The target was a MoaD/ThiS family protein from Planctomycetota, possibly a single domain of it. Its binding site combined a loop-and-strand segment with a neighbouring helix, and the binder was a nanobody of 125 residues.

Target sequence: MKMQDHVKTVLKNDSQPDLGCGTLVVNLFAGLAEVAGTRQIQLDWKSGTAEVLRIQLGQICPSIVKLLSLSAIAIEHEVVDDTMLVCEGAEVNVFPPVSGG

Starting nanobody: QVQLVESGGGSVQAGGSLRLSCVASGDLSNVISFGWFRQAPGKEREGVAALVVSTGEPYYADSVKGRFTVSLDNAKNTVYLQMNSLKPEDTALYYCAALRARRIGEGVLRVTNYWGQGTQVTVSA

All structures and outcomes here were computed, and none was measured. Residues are numbered sequentially along each chain, not by an antibody scheme. Substituted residues always belong to the nanobody, and the partners they touch belong to the target.

In the starting model, CDR3 residues 107 to 113 ran alongside the target's Thr38 to Asp44, pairing backbone to backbone like an added β-strand. CDR1 and CDR2 met the target helix around Ile55, Gln59 and Ile60. Each mutant was built on the incumbent, the best design so far, and compared with it.

The first mutant was V111I. Val111 packed against Ile41, Leu43 and Ile60, while its backbone paired with Gln42 and Asp44. The substitution was predicted to be neutral and was not kept. Isoleucine preserved the pairing and the Leu43 and Ile60 contacts but lost Ile41 as the nanobody shifted. This hydrophobic patch apparently accepted an extra methyl group without rewarding it.

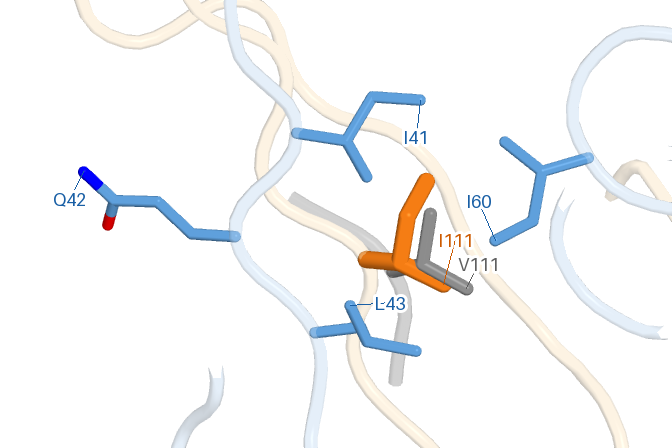
V111I beside target Ile41, Leu43 and Ile60, with the old side chain gray, the new one orange and target residues blue. Here and below, any dashes link polar atoms that lie close in one sampled model; some don't hold up in repeat predictions, and the text doesn't count them.

V52S/G107K/V111I combined that substitution with changes to Val52, which rested on Gln59, and Gly107, whose backbone bonded to Thr38, Arg39 and Gln40. Predicted affinity decreased sharply. Ser52 only grazed Pro62, and Lys107 kept the backbone bonds while lying against Arg39. Lost helix packing or adjacent positive charges could have been responsible.

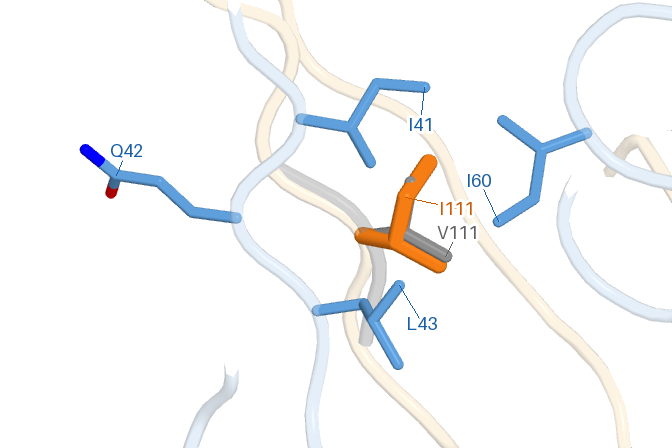
V111I within the triple mutant, with target Ile41, Gln42, Leu43 and Ile60.

S33Q lengthened CDR1's Ser33, a hydrogen-bond partner of Gln59. The predicted effect was negative. Glutamine hardly reached Gln59, and in the shifted complex the nanobody's Val52 and Tyr59 lost their packing on the helix. A longer side chain may have fitted this spot poorly.

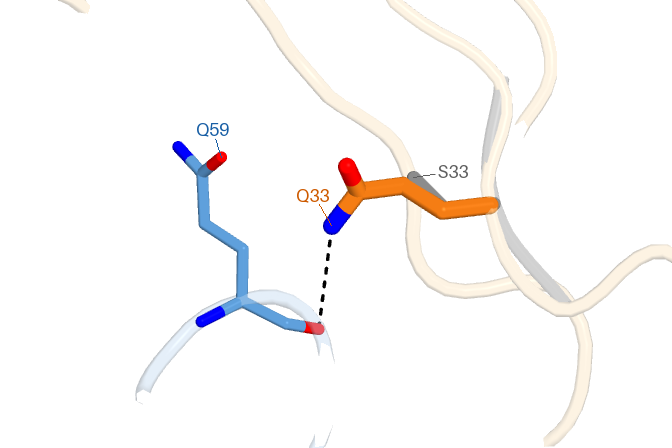
S33Q near target Gln59, with the old binder laid onto the new pose.

S33P put a ring in place of the same hydrogen-bonding serine. The modelled interface deteriorated severely. Pro33 made no lasting contact, and although the nanobody's Phe34 now reached Gln59, its Ile32 came off Ile60. Proline lacks both a hydroxyl and a backbone NH, and it may also have distorted CDR1.

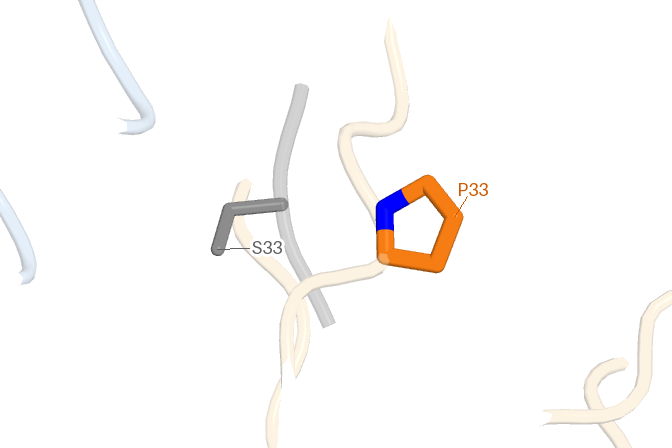
S33P, with the old binder laid onto the new pose and no target residue close enough to draw.

L99Y/G107P/R110S altered Leu99, which skimmed Gln56, Gln59 and Ile60, along with backbone-bonded Gly107 and Arg110. That arginine packed on Gln42, hydrogen-bonded to its backbone and formed a salt bridge with Asp44. The combination was predicted to be deleterious. Tyr99 engaged Gln59 and Ile60 and Pro107 maintained backbone bonding, but Ser110 scarcely met Gln42, and the nanobody's Ile32, Val52 and Tyr59 lost their helix packing. The losses seemingly outweighed the gains.

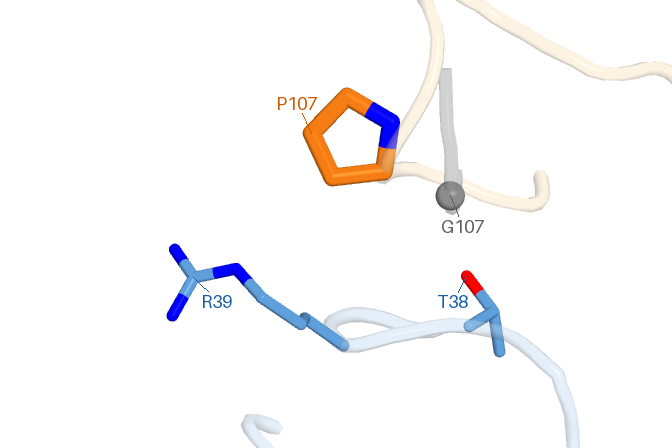
G107P with target Thr38 and Arg39.

N113Y replaced Asn113, which lay against Asp44 and bonded to it through the backbone. Predicted affinity was essentially unchanged, so the incumbent stayed. Tyrosine retained those contacts and added a hydrogen bond to Gln56. Such a bond may gain little when it merely replaces one to water.

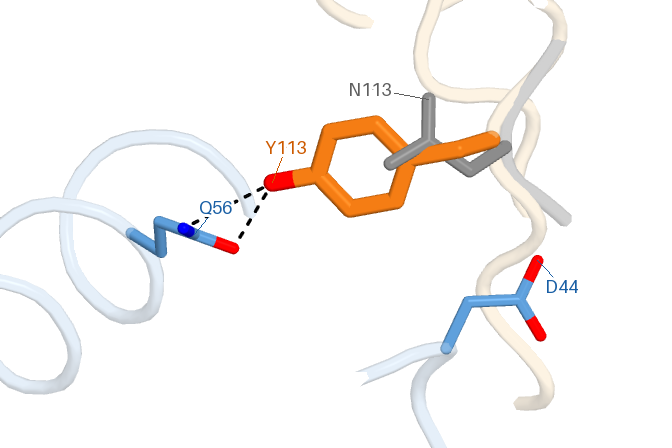
N113Y with target Asp44 and Gln56, the old binder laid onto the new pose.

L99A/L109S/R110T shortened Leu99 at the fringe of the helix, Leu109, which paired with the Gln40 and Gln42 backbone, and salt-bridging Arg110. The predicted effect was strongly negative, and no reliable binding arrangement emerged. Removing hydrophobic bulk and a charge together may have left the loop with too little support.

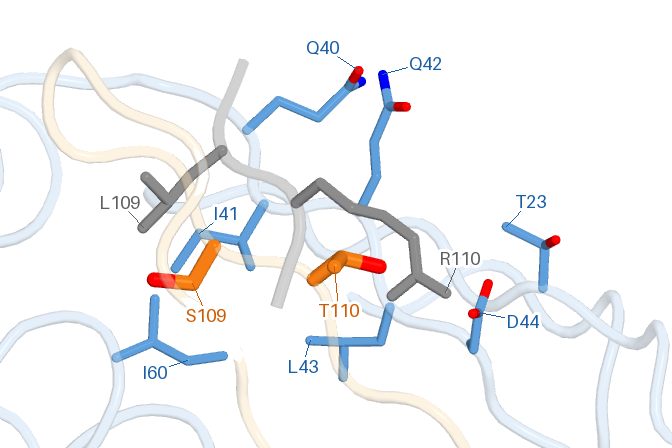
L109S and R110T with the target's Gln40 to Asp44 strand, Thr23 and Ile60.

I32L/V52Q/R102H changed Ile32, which packed on Ile60, Val52, which packed on Gln59, and Arg102, which had no stable partner. It was expected to reduce affinity. Leu32 still met Ile60 and His102 remained unengaged, but Gln52 only brushed Gln59 and Pro62. Both mutants with a polar residue at 52 had fared poorly, hinting at a preference for nonpolar packing, though neither isolated it.

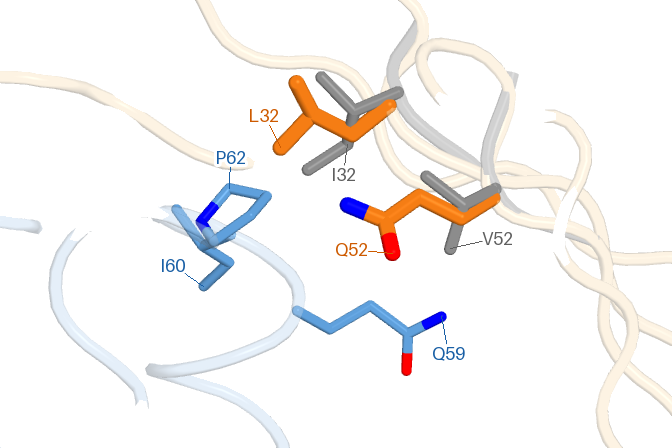
I32L and V52Q with target Gln59, Ile60 and Pro62, the old binder laid onto the new pose.

In R103G/G107D/T112I, the original residues were Arg103, hydrogen-bonded to the Gly37 backbone, Gly107 in the strand pairing, and Thr112, resting on Asp44. Predicted affinity decreased steeply, and the nanobody could not be placed with confidence. Losing the arginine's bond was one possible cause, but the three substitutions could not be disentangled.

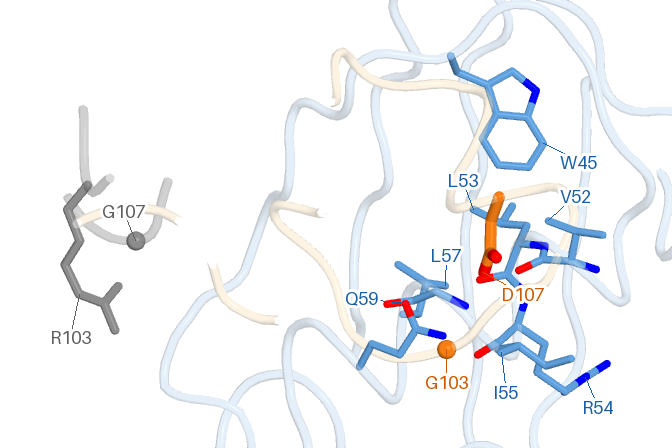
G107D and R103G laid onto the earlier design's pose, with target residues including Ile55, Gln56 and Gln59.

V111N put an amide where valine met Ile41, Leu43 and Ile60. This single substitution was predicted to be highly deleterious, leaving no dependable model of the complex. Asparagine is close to valine in size, but burying it among hydrocarbons would strip away water without supplying hydrogen-bond partners. Given isoleucine's neutral result, the position appeared to require hydrophobicity.

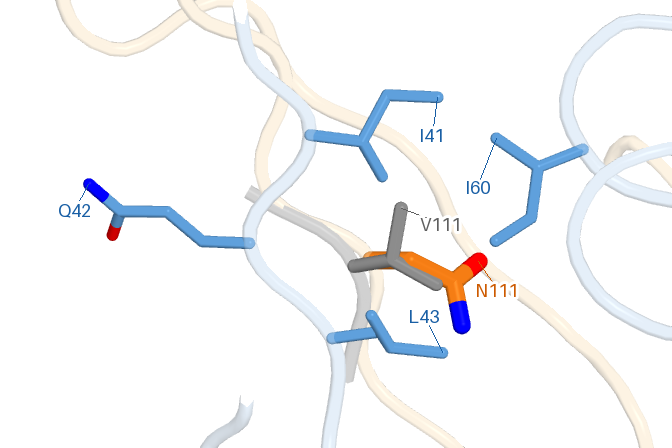
V111N with target Ile41, Gln42, Leu43 and Ile60.

G107N gave a side chain to the glycine bonded to Thr38, Arg39 and Gln40. The predicted effect was negligible, and the incumbent was retained. Asn107 kept the backbone bonds and leaned on Arg39, while the nanobody's Tyr59 slipped off Ile55. The position seemed to work mainly through its backbone, without strictly needing glycine.

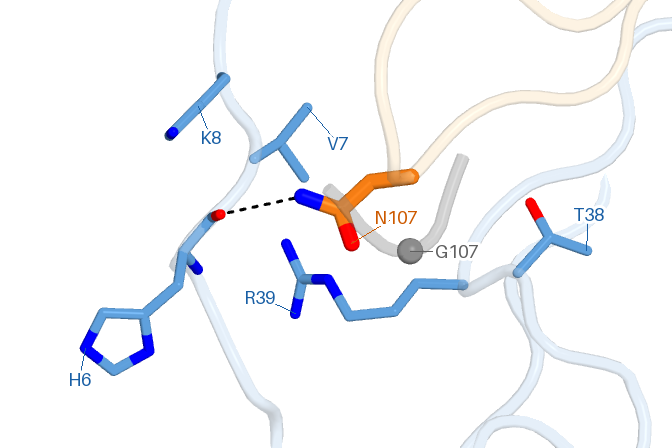
G107N with target Thr38, Arg39 and His6 to Lys8.

R110G removed the side chain that lay across Gln42 and paired with Asp44's charge. The modelled interface deteriorated. Gly110 had only a faint contact with Gln42, and new packing by the nanobody's Ser33 and Ile104 did not compensate. The lost salt bridge and packing probably mattered, as might glycine's flexibility within a strand.

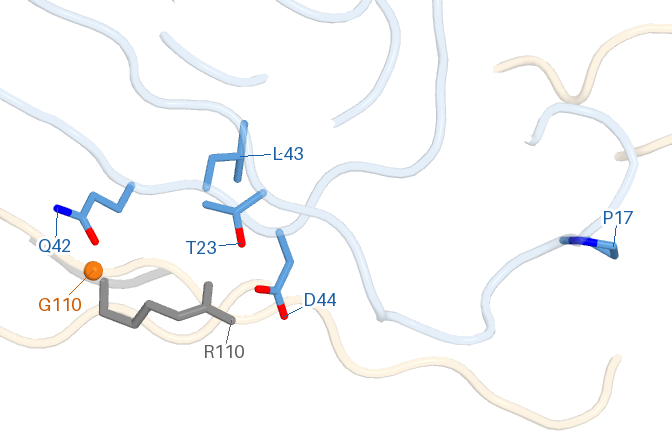
R110G with target Gln42, Leu43, Asp44, Pro17 and Thr23.

L99M exchanged the leucine that skimmed Gln56, Gln59 and Ile60 for an unbranched side chain. Predicted affinity increased, and this mutant became the incumbent. Met99 packed against Gln59 and Ile60, and a shift brought the nanobody's Thr55 onto Pro62. Methionine's reach and flexibility probably let it settle on a surface that leucine could only approach.

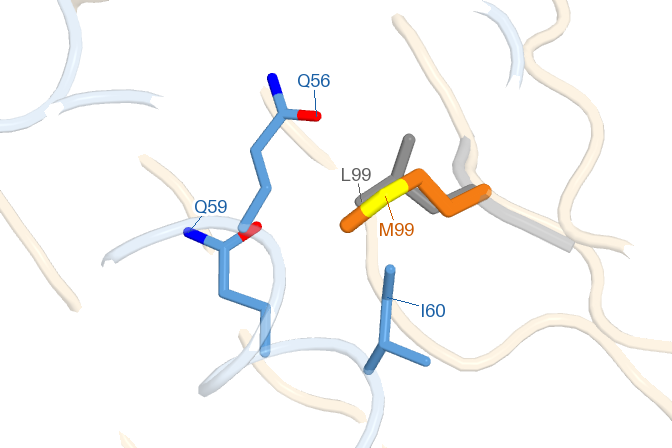
L99M with target Gln56, Gln59 and Ile60, the old binder laid onto the new pose.

I32V/V108T/N113R was built on that background, where Ile32 touched Ile60, Val108 touched Gln42 and Asn113 lay on Asp44. The predicted effect was positive, and all three substitutions were carried forward in a new incumbent. Val32 loosened its contact with the helix, Thr108 packed on Gln40 as well as Gln42, and Arg113 added a hydrogen bond to Gln56. Positive charge near Asp44 may have helped, since tyrosine's bond to Gln56 had brought no gain, but the arginine was not tested alone.

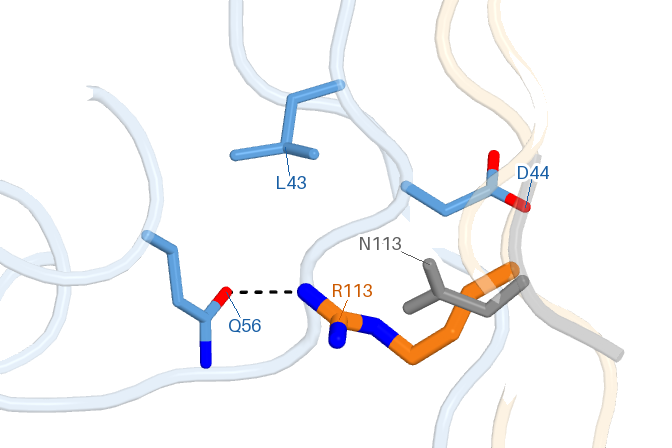
N113R with target Leu43, Asp44 and Gln56.

V32P/Y59S/I104L changed Val32, loosely against Gln59 and Ile60, Tyr59, packed on Ile55, and Ile104, at the margin of Gln42. It was expected to reduce affinity. Pro32 packed on Ile60 and Leu104 stayed peripheral, but Ser59 did not reach Ile55, and the nanobody's Thr55 left Pro62. Weaker CDR2 coverage of the helix was a plausible cause.

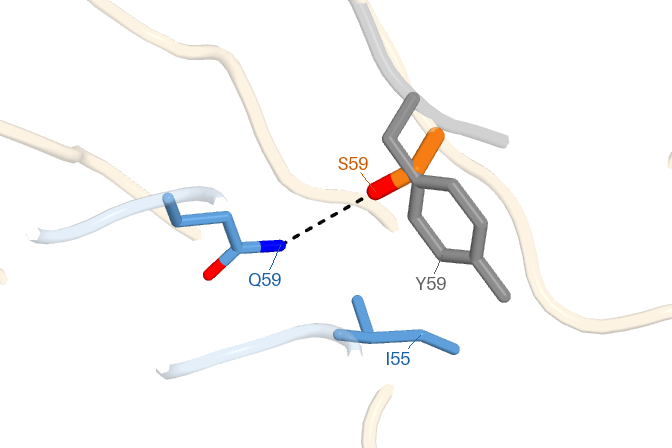
Y59S with target Ile55 and Gln59.

S33Y/G107S/L109I involved Ser33, by now only grazing Gln59, backbone-bonded Gly107, and Leu109, which now packed on Thr38 besides pairing with the strand. The modelled interface deteriorated greatly. Tyr33 packed on Gln59, Ser107 met Arg39 and Ile109 kept leucine's contacts, but the nanobody's Met99 lost Gln59 and its Arg113 stopped packing on Asp44. The bulky tyrosine may have crowded out the methionine.

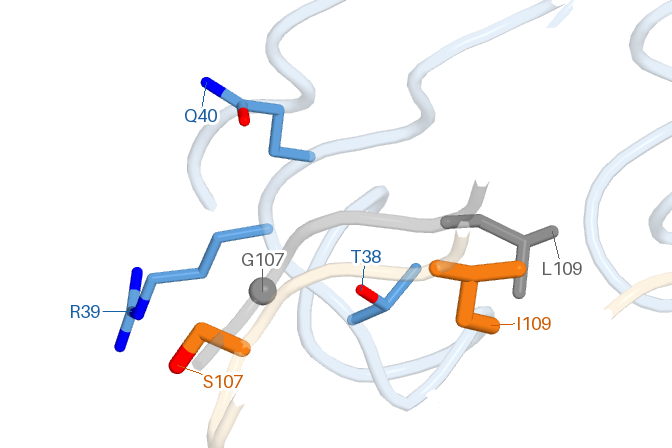
L109I and G107S with target Thr38, Arg39 and Gln40, the old binder laid onto the new pose.

G107N/T108R/L109F rewrote a continuous stretch: backbone-bonded Gly107, Thr108 on Gln40 and Gln42, and Leu109 on Thr38. It was predicted to be strongly deleterious. The strand pairing survived, but Arg108 gave up Gln42 while gaining a backbone bond to Thr38, and Arg113 lost its Asp44 packing. G107N had been neutral earlier, so suspicion fell on the larger residues at 108 and 109, although these contacts hardly explained the size of the drop.

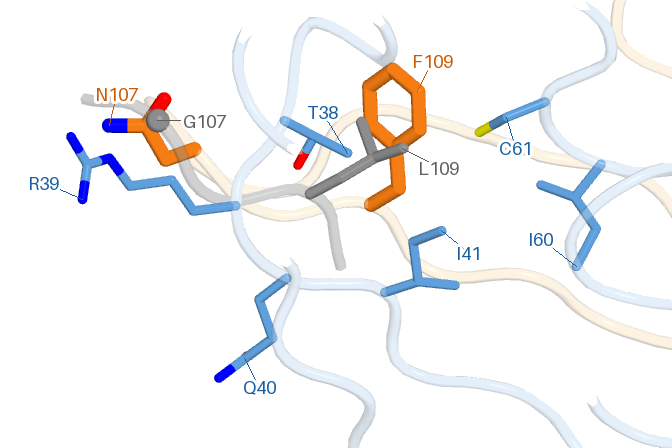
L109F and G107N with target Thr38 to Ile41, Ile60 and Cys61.

T108V restored valine in place of the threonine lying on Gln40 and Gln42. The reversion was predicted to be neutral, and threonine stayed. Valine touched only Gln42, while the nanobody's Arg113 gained a bond to the Asp44 backbone. Either small branched residue seemed adequate, suggesting that the earlier gain owed more to I32V, N113R or both.

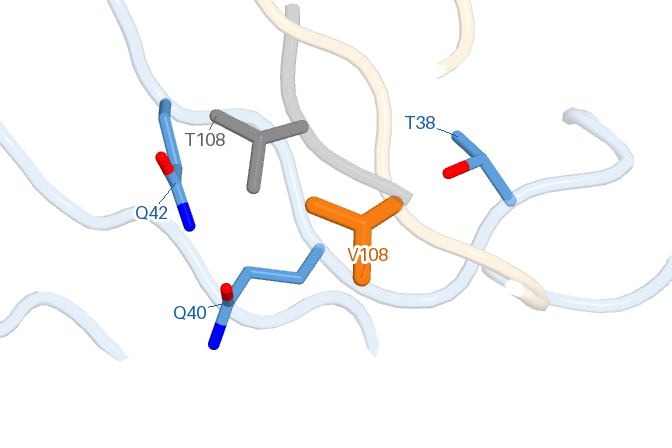
T108V with target Thr38, Gln40 and Gln42.

T112Y enlarged a threonine that, in the incumbent, only lightly touched Asp44. Predicted affinity decreased drastically, with no trustworthy placement of the nanobody. The old contact offered little explanation, but an aromatic ring may have crowded the interface or disturbed the shape of CDR3.

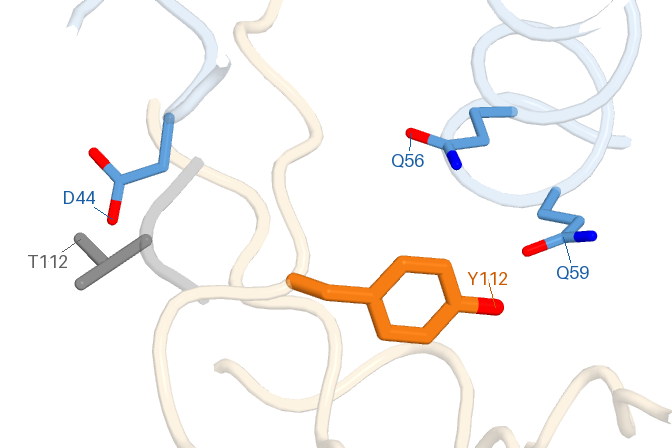
T112Y laid onto the earlier design's pose, with target Asp44, Gln56 and Gln59.

The best design overall was I32V/L99M/V108T/N113R, which had a confidently modelled interface and was predicted to bind far better than the starting nanobody.

Final nanobody: QVQLVESGGGSVQAGGSLRLSCVASGDLSNVVSFGWFRQAPGKEREGVAALVVSTGEPYYADSVKGRFTVSLDNAKNTVYLQMNSLKPEDTALYYCAAMRARRIGEGTLRVTRYWGQGTQVTVSA

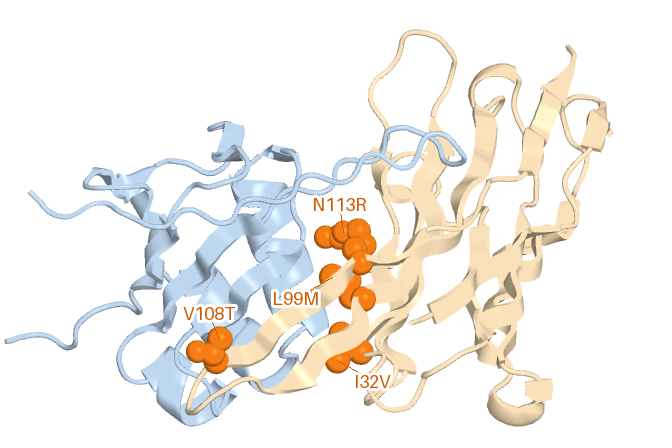
The whole final complex, with the target pale blue, the nanobody pale orange and the side chains that differ from the start as orange spheres.

Against this target, the predictions favored a CDR3 that paired with the Arg39 to Asp44 backbone through nanobody positions 107, 109 and 111. They favored valine or isoleucine at 111 against the target's Leu43 and Ile60, arginine at 110 opposite Asp44, and methionine at 99 against Gln59 and Ile60. Threonine or valine served at 108, and arginine at 113 was part of an improved combination. The best model also kept the nanobody's Arg103 bonded to the target loop, and its Val52, Thr55 and Tyr59 against the helix.

The predictions disfavored a polar residue at 111, removal of the side chain at 110, tyrosine at 112, and proline or longer side chains at 33. Polar residues at 52 and replacements for Leu109 appeared only in poorer combinations, so those warnings were less certain. An added contact was often not enough to raise predicted affinity, especially when existing packing was lost elsewhere.